# Side chains at a nanobody interface with HlyU

The target was the transcriptional activator HlyU from a Candidatus Competibacteraceae bacterium.

Target sequence: MAIGSLFKKFLGAGASTPPAAETVDYNGYQIQPQPKQQGGQFVTAGIIRKTIGEQLKEQTFIRADTHTSFDDACAHSVRKAQQIIDEQGDRLFEH

Starting nanobody, numbered sequentially along the chain: QVQLVESGGGLVQPGRSLRLSCAASGYTVSKSYSAWYRQAPGKQRELVASIYGSGSTYYADSVKGRFTISRDNGKNTVYLQMNSLKPEDTAVYYCNVRYGLYWGQGTQVTVSS

In silico complex, binder last:
């Protein structure tokens, strides 16, 4: 049993090189879209990160809207994260 | 591997039009996300327009009704048609694909009387 990256179950799987993480920089924040699959659709979701001082802060988000393609769900997730950042700044990490 | 080349910027008088082009290689624009951002001196980069793989579009309030984003799949190119230009539209305009991962070098648009 080898563990790679490896979503579905984290089968490990061998020492495959995972794809580069799809992390997007925005105004000093790092956004990682992580749409959640629900049946045949994908729900807007992701993680926002920023190093503040010496600490890496992160905050997840999920919304109710769904999309039929993973690519569109990622794009909507990044846009939603950008809106959260624009509205809250670093306070978004105070949950 | 992804390259984006913007063109079409320039100096124009208020009220005139420009069409920006973003030619892509290493990324297929059809049925995929593309966007235009802009950055004026001393300001943060802001989203101007985006087009999703579904064909849905978004426009910033400041450009609604004046700007149109589109794509030409045969030329693998994304466009921004900018009508009724105002001095406030002066900025470097950047093409963006894959929701922020790949950026062009930018093209300057200057609107001055």
């Amino acid at each position: 049993m080898a563990i790679g990256s490896l979503f579905k179950k984290f089968l490990g799987a061998g020492a495959s090189t995972p794809p580069a993480a799809e992390t997007v920089d925005y105004n000093g924040y790092q956004i990682q879209p992580q749409p959640k699959q629900q049946g045949g659709q994908f729900v807007t979701a992701g993680i926002i990160r920023k190093t503040i001082g010496e600490q890496l802060k992160e905050q997840t988000f999920i919304r109710a809207d769904t999309h039929t393609s993973f690519d569109d769900a990622c794009a909507h997730s990044v846009r939603k994260a950008q809106q959260i950042i624009d509205e809250q700044g670093d306070r978004l990490f105070e949950h | 591997q992804v390259q984006l080349v913007e063109s079409g910027g320039g100096l124009v008088q208020p009220g005139r039009s420009l069409r920006l082009s973003c030619a892509a290689s290493g990324y297929t624009v059809s049925k995929s996300y593309s966007a235009w951002y802009r950055q004026a001196p001393g300001k943060q980069r802001e989203l101007v327009a985006s087009i999703y793989g579904s064909g849905s579009t978004y426009y910033a309030d400041s450009v609604k009704g004046r700007f149109t984003i589109s794509r030409d799949n045969g030329k693998n190119t994304v466009y921004l048609q900018m009508n009724s230009l105002k001095p406030e539209d002066t900025a470097v305009y950047y093409c963006n694909v894959r929701y922020g991962l790949y950026w062009g070098q930018g093209t300057q648009v200057t609107v001055s009387s």

All structures and effects were computed rather than measured, with each outcome drawn from a comparison of predicted interfaces.

## The CDR3 and CDR2 tyrosines

The first mutant carried Y99R. The binder's Y99, in CDR3, lay against target V24 on a strand and C74, A75 and V78 on a helix. Predicted affinity fell sharply, and the complex could not be modelled reliably. A flexible, charged side chain was probably a poor match for this nonpolar patch.

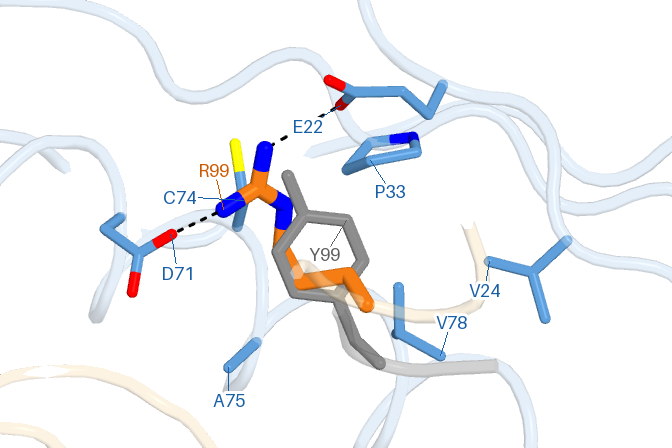
Y99R, with the old side chain in gray, the new one in orange, and target residues including V24, C74, A75 and V78 in blue. Dashes in these pictures mark polar contacts in a single prediction; the text follows the consensus of the predictions, so the two can differ.

Y99P put proline in place of the same ring that spanned strand and helix. It came out behind the starting design in the prediction. The binder shifted, and P99 touched A75 and V78 but no longer V24 or C74. Although nonpolar, proline was presumably too short to cover the whole patch.

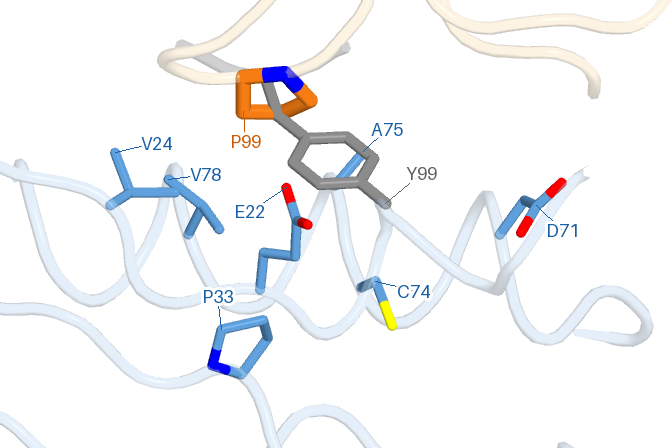
Y99P beside target V24, C74, A75 and V78.

In CDR2, Y52F removed the hydroxyl from a ring resting on target A75 and H76. Predicted affinity was essentially unchanged, and the replacement was not kept. F52 held the same contacts, while binder Y58 settled against target R79. The hydroxyl therefore seemed dispensable here.

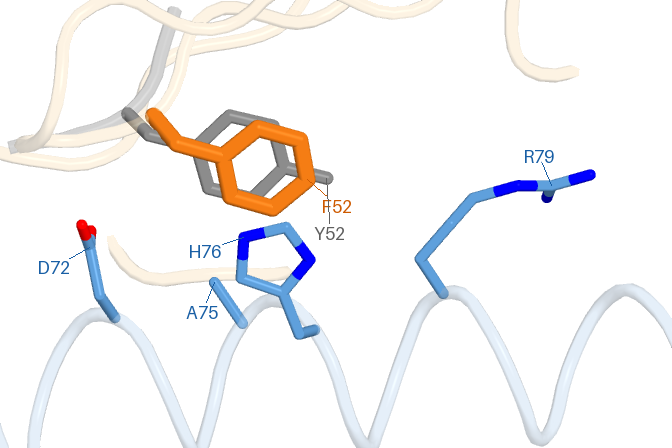
Y52F with target D72, A75, H76 and R79.

## CDR3 between the target's strand and helix

Y99K exchanged the tyrosine on target V24, C74, A75 and V78 for lysine. This was predicted to impair binding severely, and no dependable arrangement of the chains emerged. As with arginine, the likely cost was bringing a charge onto a surface that offered it little compensation.

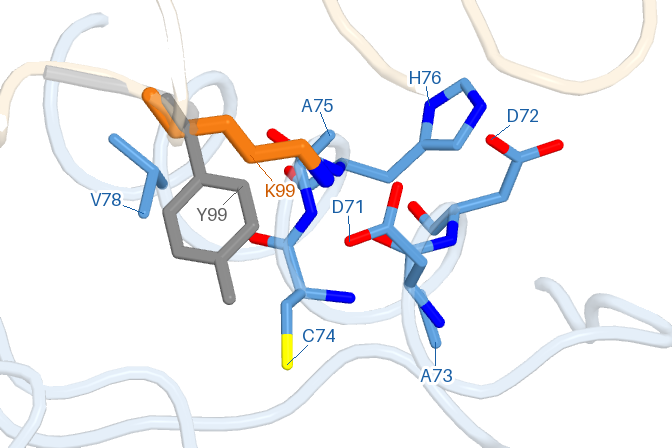
Y99K laid onto the earlier design's pose, near target C74, A75 and V78.

Y99H offered that nonpolar patch a different aromatic ring. The mutant came out behind in the prediction, though by less than the charged ones. Its placement was uncertain, but histidine, being smaller and more polar than tyrosine, may have covered the surface less well.

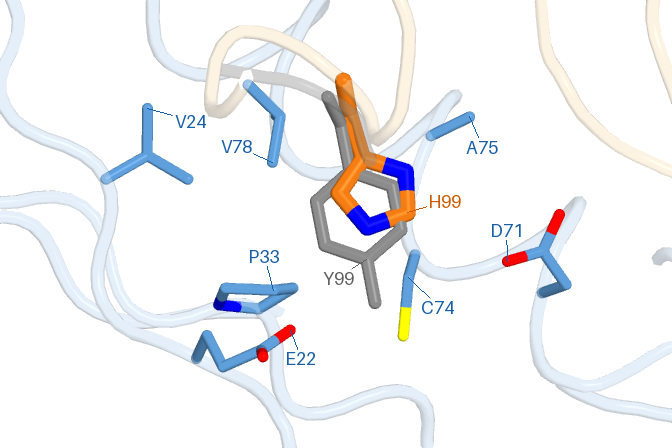
Y99H among target E22, V24, C74, A75 and V78.

Next door, G100D added an acidic side chain where the binder's glycine only grazed target V24. Predicted affinity dropped steeply, leaving no trustworthy model of the complex. So faint a contact did not explain the loss. The loop may have needed glycine's flexibility, or lacked room for a charged side chain.

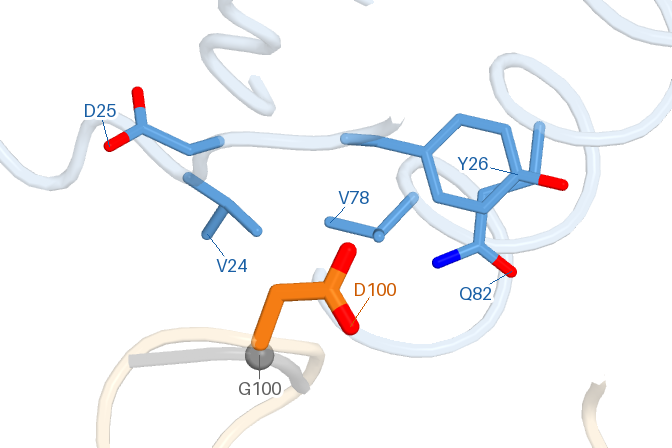
G100D overlaid on the earlier design's pose, with target V24, Y26, V78 and Q82.

Y99F kept the ring that met target V24, C74, A75 and V78 and removed only its hydroxyl. The replacement was predicted to impair binding, and the binder's position became uncertain. The starting contacts gave no clear reason, but the comparison suggested that this hydroxyl mattered, unlike the one on Y52.

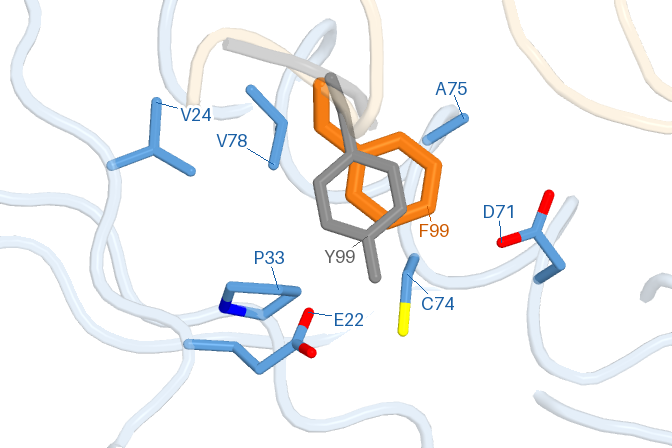
Y99F placed on the earlier design's pose, near target E22, V24, C74 and V78.

R98G removed the CDR3 arginine that formed salt bridges with target E22 and D71. It came out far behind in the prediction, without a reliable bound structure. Losing the positive charge between these acidic residues was the likely cause, perhaps compounded by a looser loop.

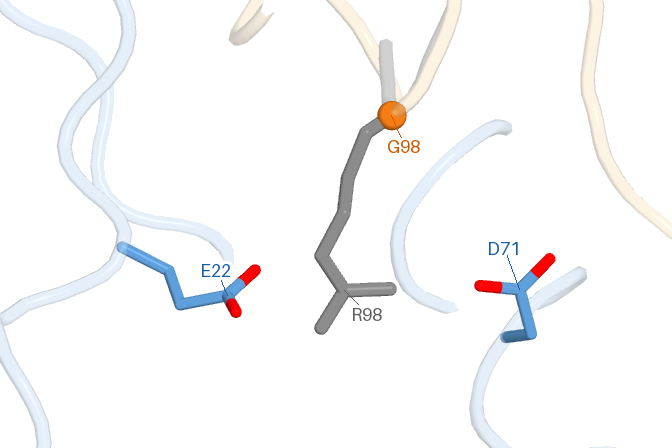
R98G superimposed on the earlier design's pose, with target E22 and D71.

## Around the target's A75 and D71

In CDR1, Y33I replaced a tyrosine that leaned on target A75. The mutant came out level in the prediction and was not carried forward. I33 still touched A75, and binder S54 gained a hydrogen bond to target D72. A branched aliphatic side chain could apparently serve as well as the ring.

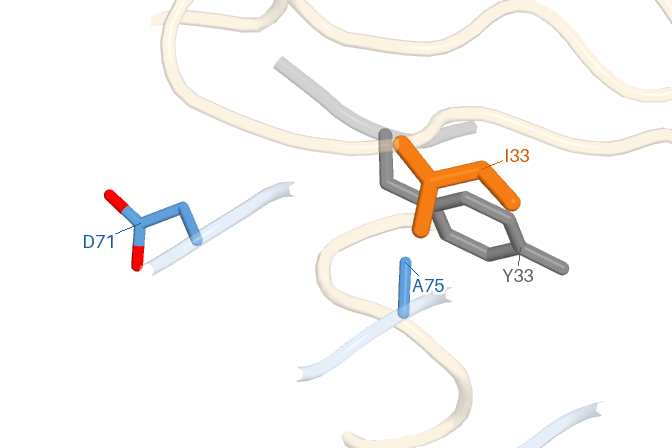
Y33I next to target D71 and A75.

Y52S replaced the CDR2 ring on target A75 and H76 with a small hydroxyl-bearing side chain. Predicted affinity fell a long way, and the binder could not be placed with confidence. Since phenylalanine had been tolerated, the ring's broad surface was probably what this position contributed.

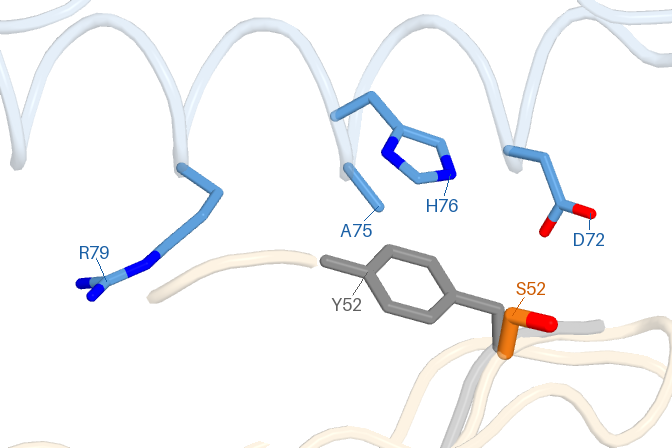
Y52S laid onto the earlier design's pose, facing target D72, A75 and H76.

Y33H put histidine at the binder's CDR1 contact with target A75. It was predicted to impair binding, and the modelled arrangement was unreliable. The more polar ring may have been a poorer partner for alanine's methyl group than either tyrosine or isoleucine.

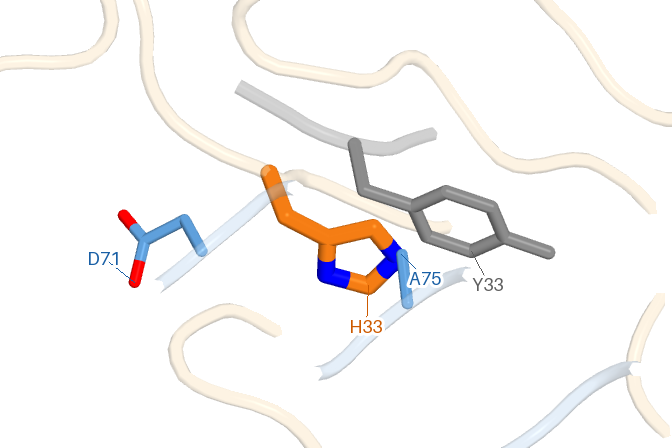
Y33H beside target D71 and A75.

With Y33M, the tyrosine on target A75 gave way to a long, unbranched side chain. This mutant finished far behind in the prediction and yielded no convincing complex. Nonpolar character alone was evidently insufficient. Shape may have mattered too, as methionine is more flexible than tyrosine or isoleucine.

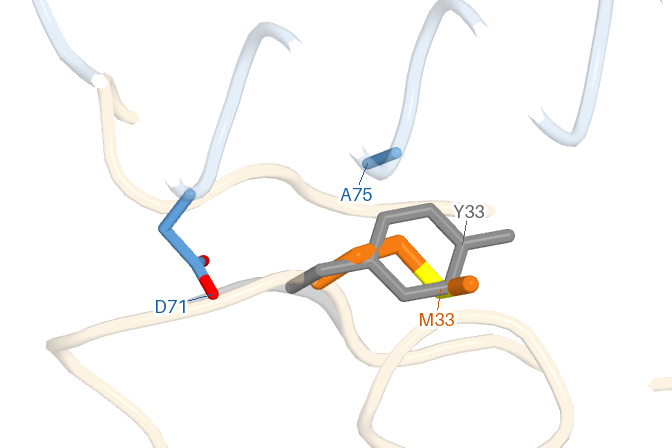
Y33M overlaid on the earlier design's pose, with target D71 and A75.

R98Y substituted a large neutral residue for the arginine paired with target E22 and D71. Predicted affinity fell heavily, and no dependable binding geometry was found. Neither glycine nor tyrosine could stand in for arginine, which pointed to a need for charge rather than bulk.

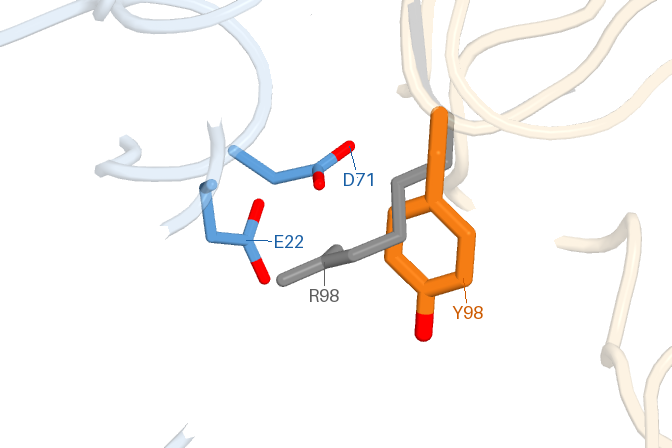
R98Y placed on the earlier design's pose, near target E22 and D71.

## CDR2 and CDR1 along the target helix

Y58L changed a CDR2 tyrosine that only brushed target R79. Predicted affinity rose, and this mutant replaced the starting sequence as the best design so far. L58 touched R79 just as lightly, so the contacts did not account for the gain.

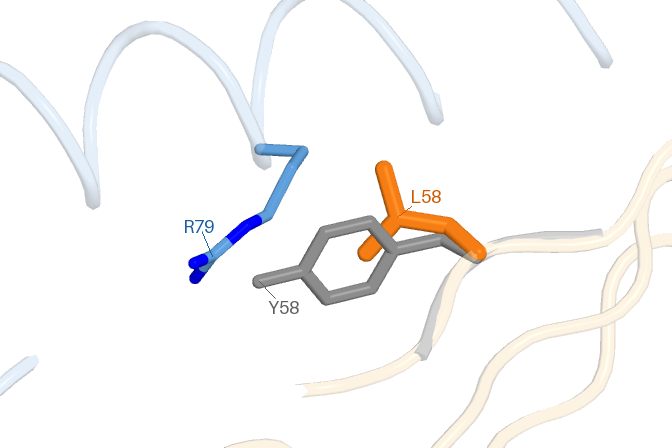
Y58L near target R79, with the old binder laid onto the new pose.

On that background, Y33P introduced proline where the CDR1 tyrosine met target A75. It came out ahead in the prediction and was kept along with Y58L. Binder P33 lay against both D71 and A75, although binder R98 lost its salt bridge to D71. A compact, rigid, nonpolar ring may have fitted the helix more closely, consistent with the tolerance for isoleucine and the losses with polar histidine and flexible methionine.

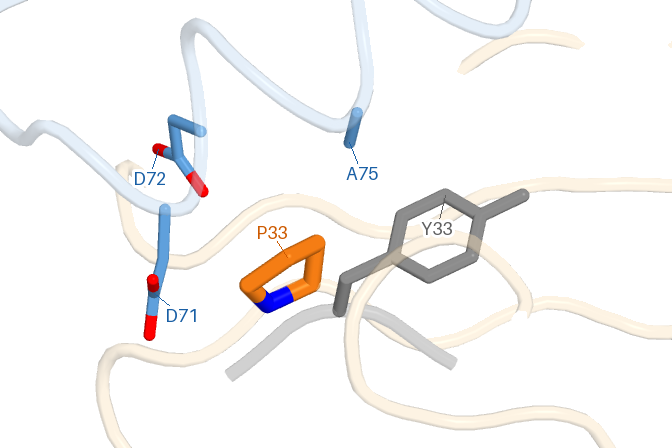
Y33P with target D71, D72 and A75.

S54H enlarged a CDR2 serine whose backbone formed a hydrogen bond with target D72. Against the best design so far, it was predicted to impair binding greatly, and the binder's placement became doubtful. Even a backbone contact can depend on the side chain, and histidine may have crowded the loop away from the helix.

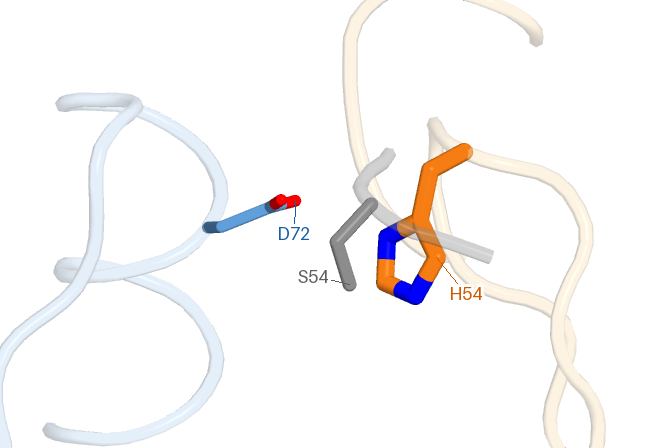
S54H beside target D72.

S54T added just a methyl group to the same serine at target D72. Predicted affinity fell, though less than with histidine. The backbone hydrogen bond survived, but binder Y52 lost a contact it had by then made with D72. Both replacements suggested that there was little spare room here.

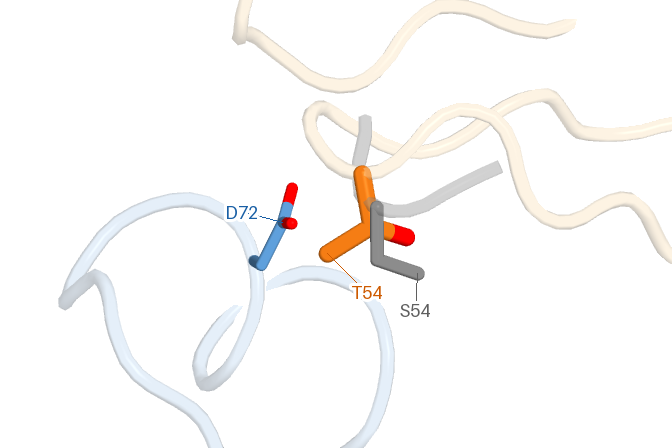
S54T beside target D72.

## CDR3 beside the target's E22

L101V shortened a CDR3 leucine that rested on target E22 and V24. The replacement was predicted to improve binding over the best design so far and was retained. V101 touched only E22, while binder Y99 gained both packing against E22 and a hydrogen bond to its backbone. The smaller neighbor probably let the tyrosine settle more closely into its site.

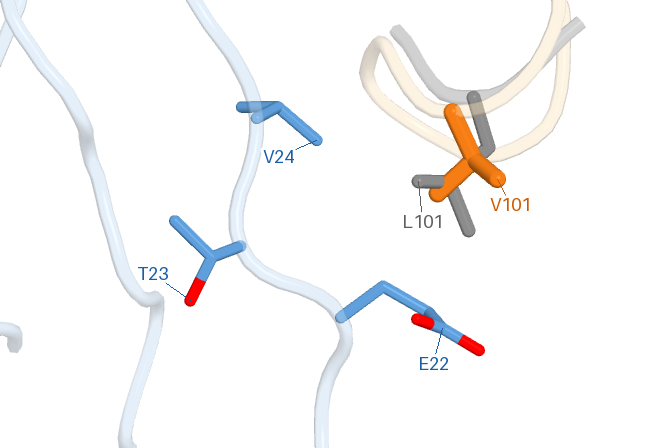
L101V with target E22, T23 and V24.

## What the target wants from a binder

The best design overall combined Y33P+Y58L+L101V. It came out far ahead of the start in the prediction, although confidence in its modelled interface was moderate.

Final sequence: QVQLVESGGGLVQPGRSLRLSCAASGYTVSKSPSAWYRQAPGKQRELVASIYGSGSTLYADSVKGRFTISRDNGKNTVYLQMNSLKPEDTAVYYCNVRYGVYWGQGTQVTVSS

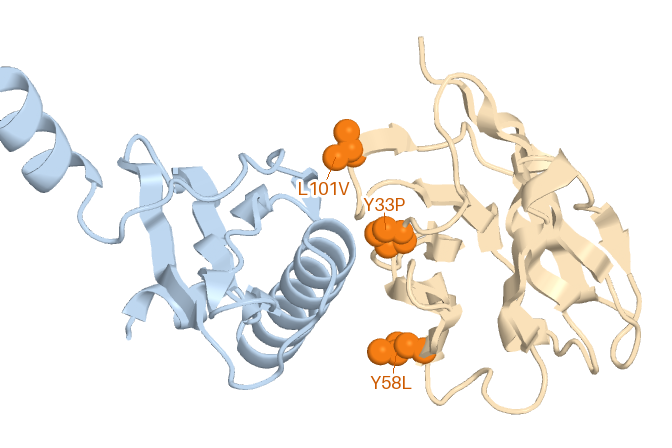
The whole final complex, with the target in pale blue, the binder in pale orange and the changed side chains as orange spheres.

The predictions favored tyrosine at binder position 99, covering the target's V24, P33, C74, A75 and V78 and hydrogen bonding to the E22 backbone. Around it, they favored arginine at 98 to pair with target E22, glycine at 100, and valine over leucine at 101.

Along the target helix, the predictions favored proline at binder position 33 against D71 and A75, and an aromatic ring at 52 against A75 and H76. Serine was preferred at 54, where its backbone and that of G53 bonded to target D72. Leucine was preferred at 58, for unclear reasons. The binder's framework also contributed, with Y37 on target Q82, Q44 and R45 on N27, and L47 on R79, but these positions were never varied.

The changes to avoid, as predicted, were any tested substitute for binder Y99, especially a positively charged one, and loss of the charge at 98. The predictions also disfavored aspartate at 100, serine at 52, added bulk at 54, and histidine or methionine at 33.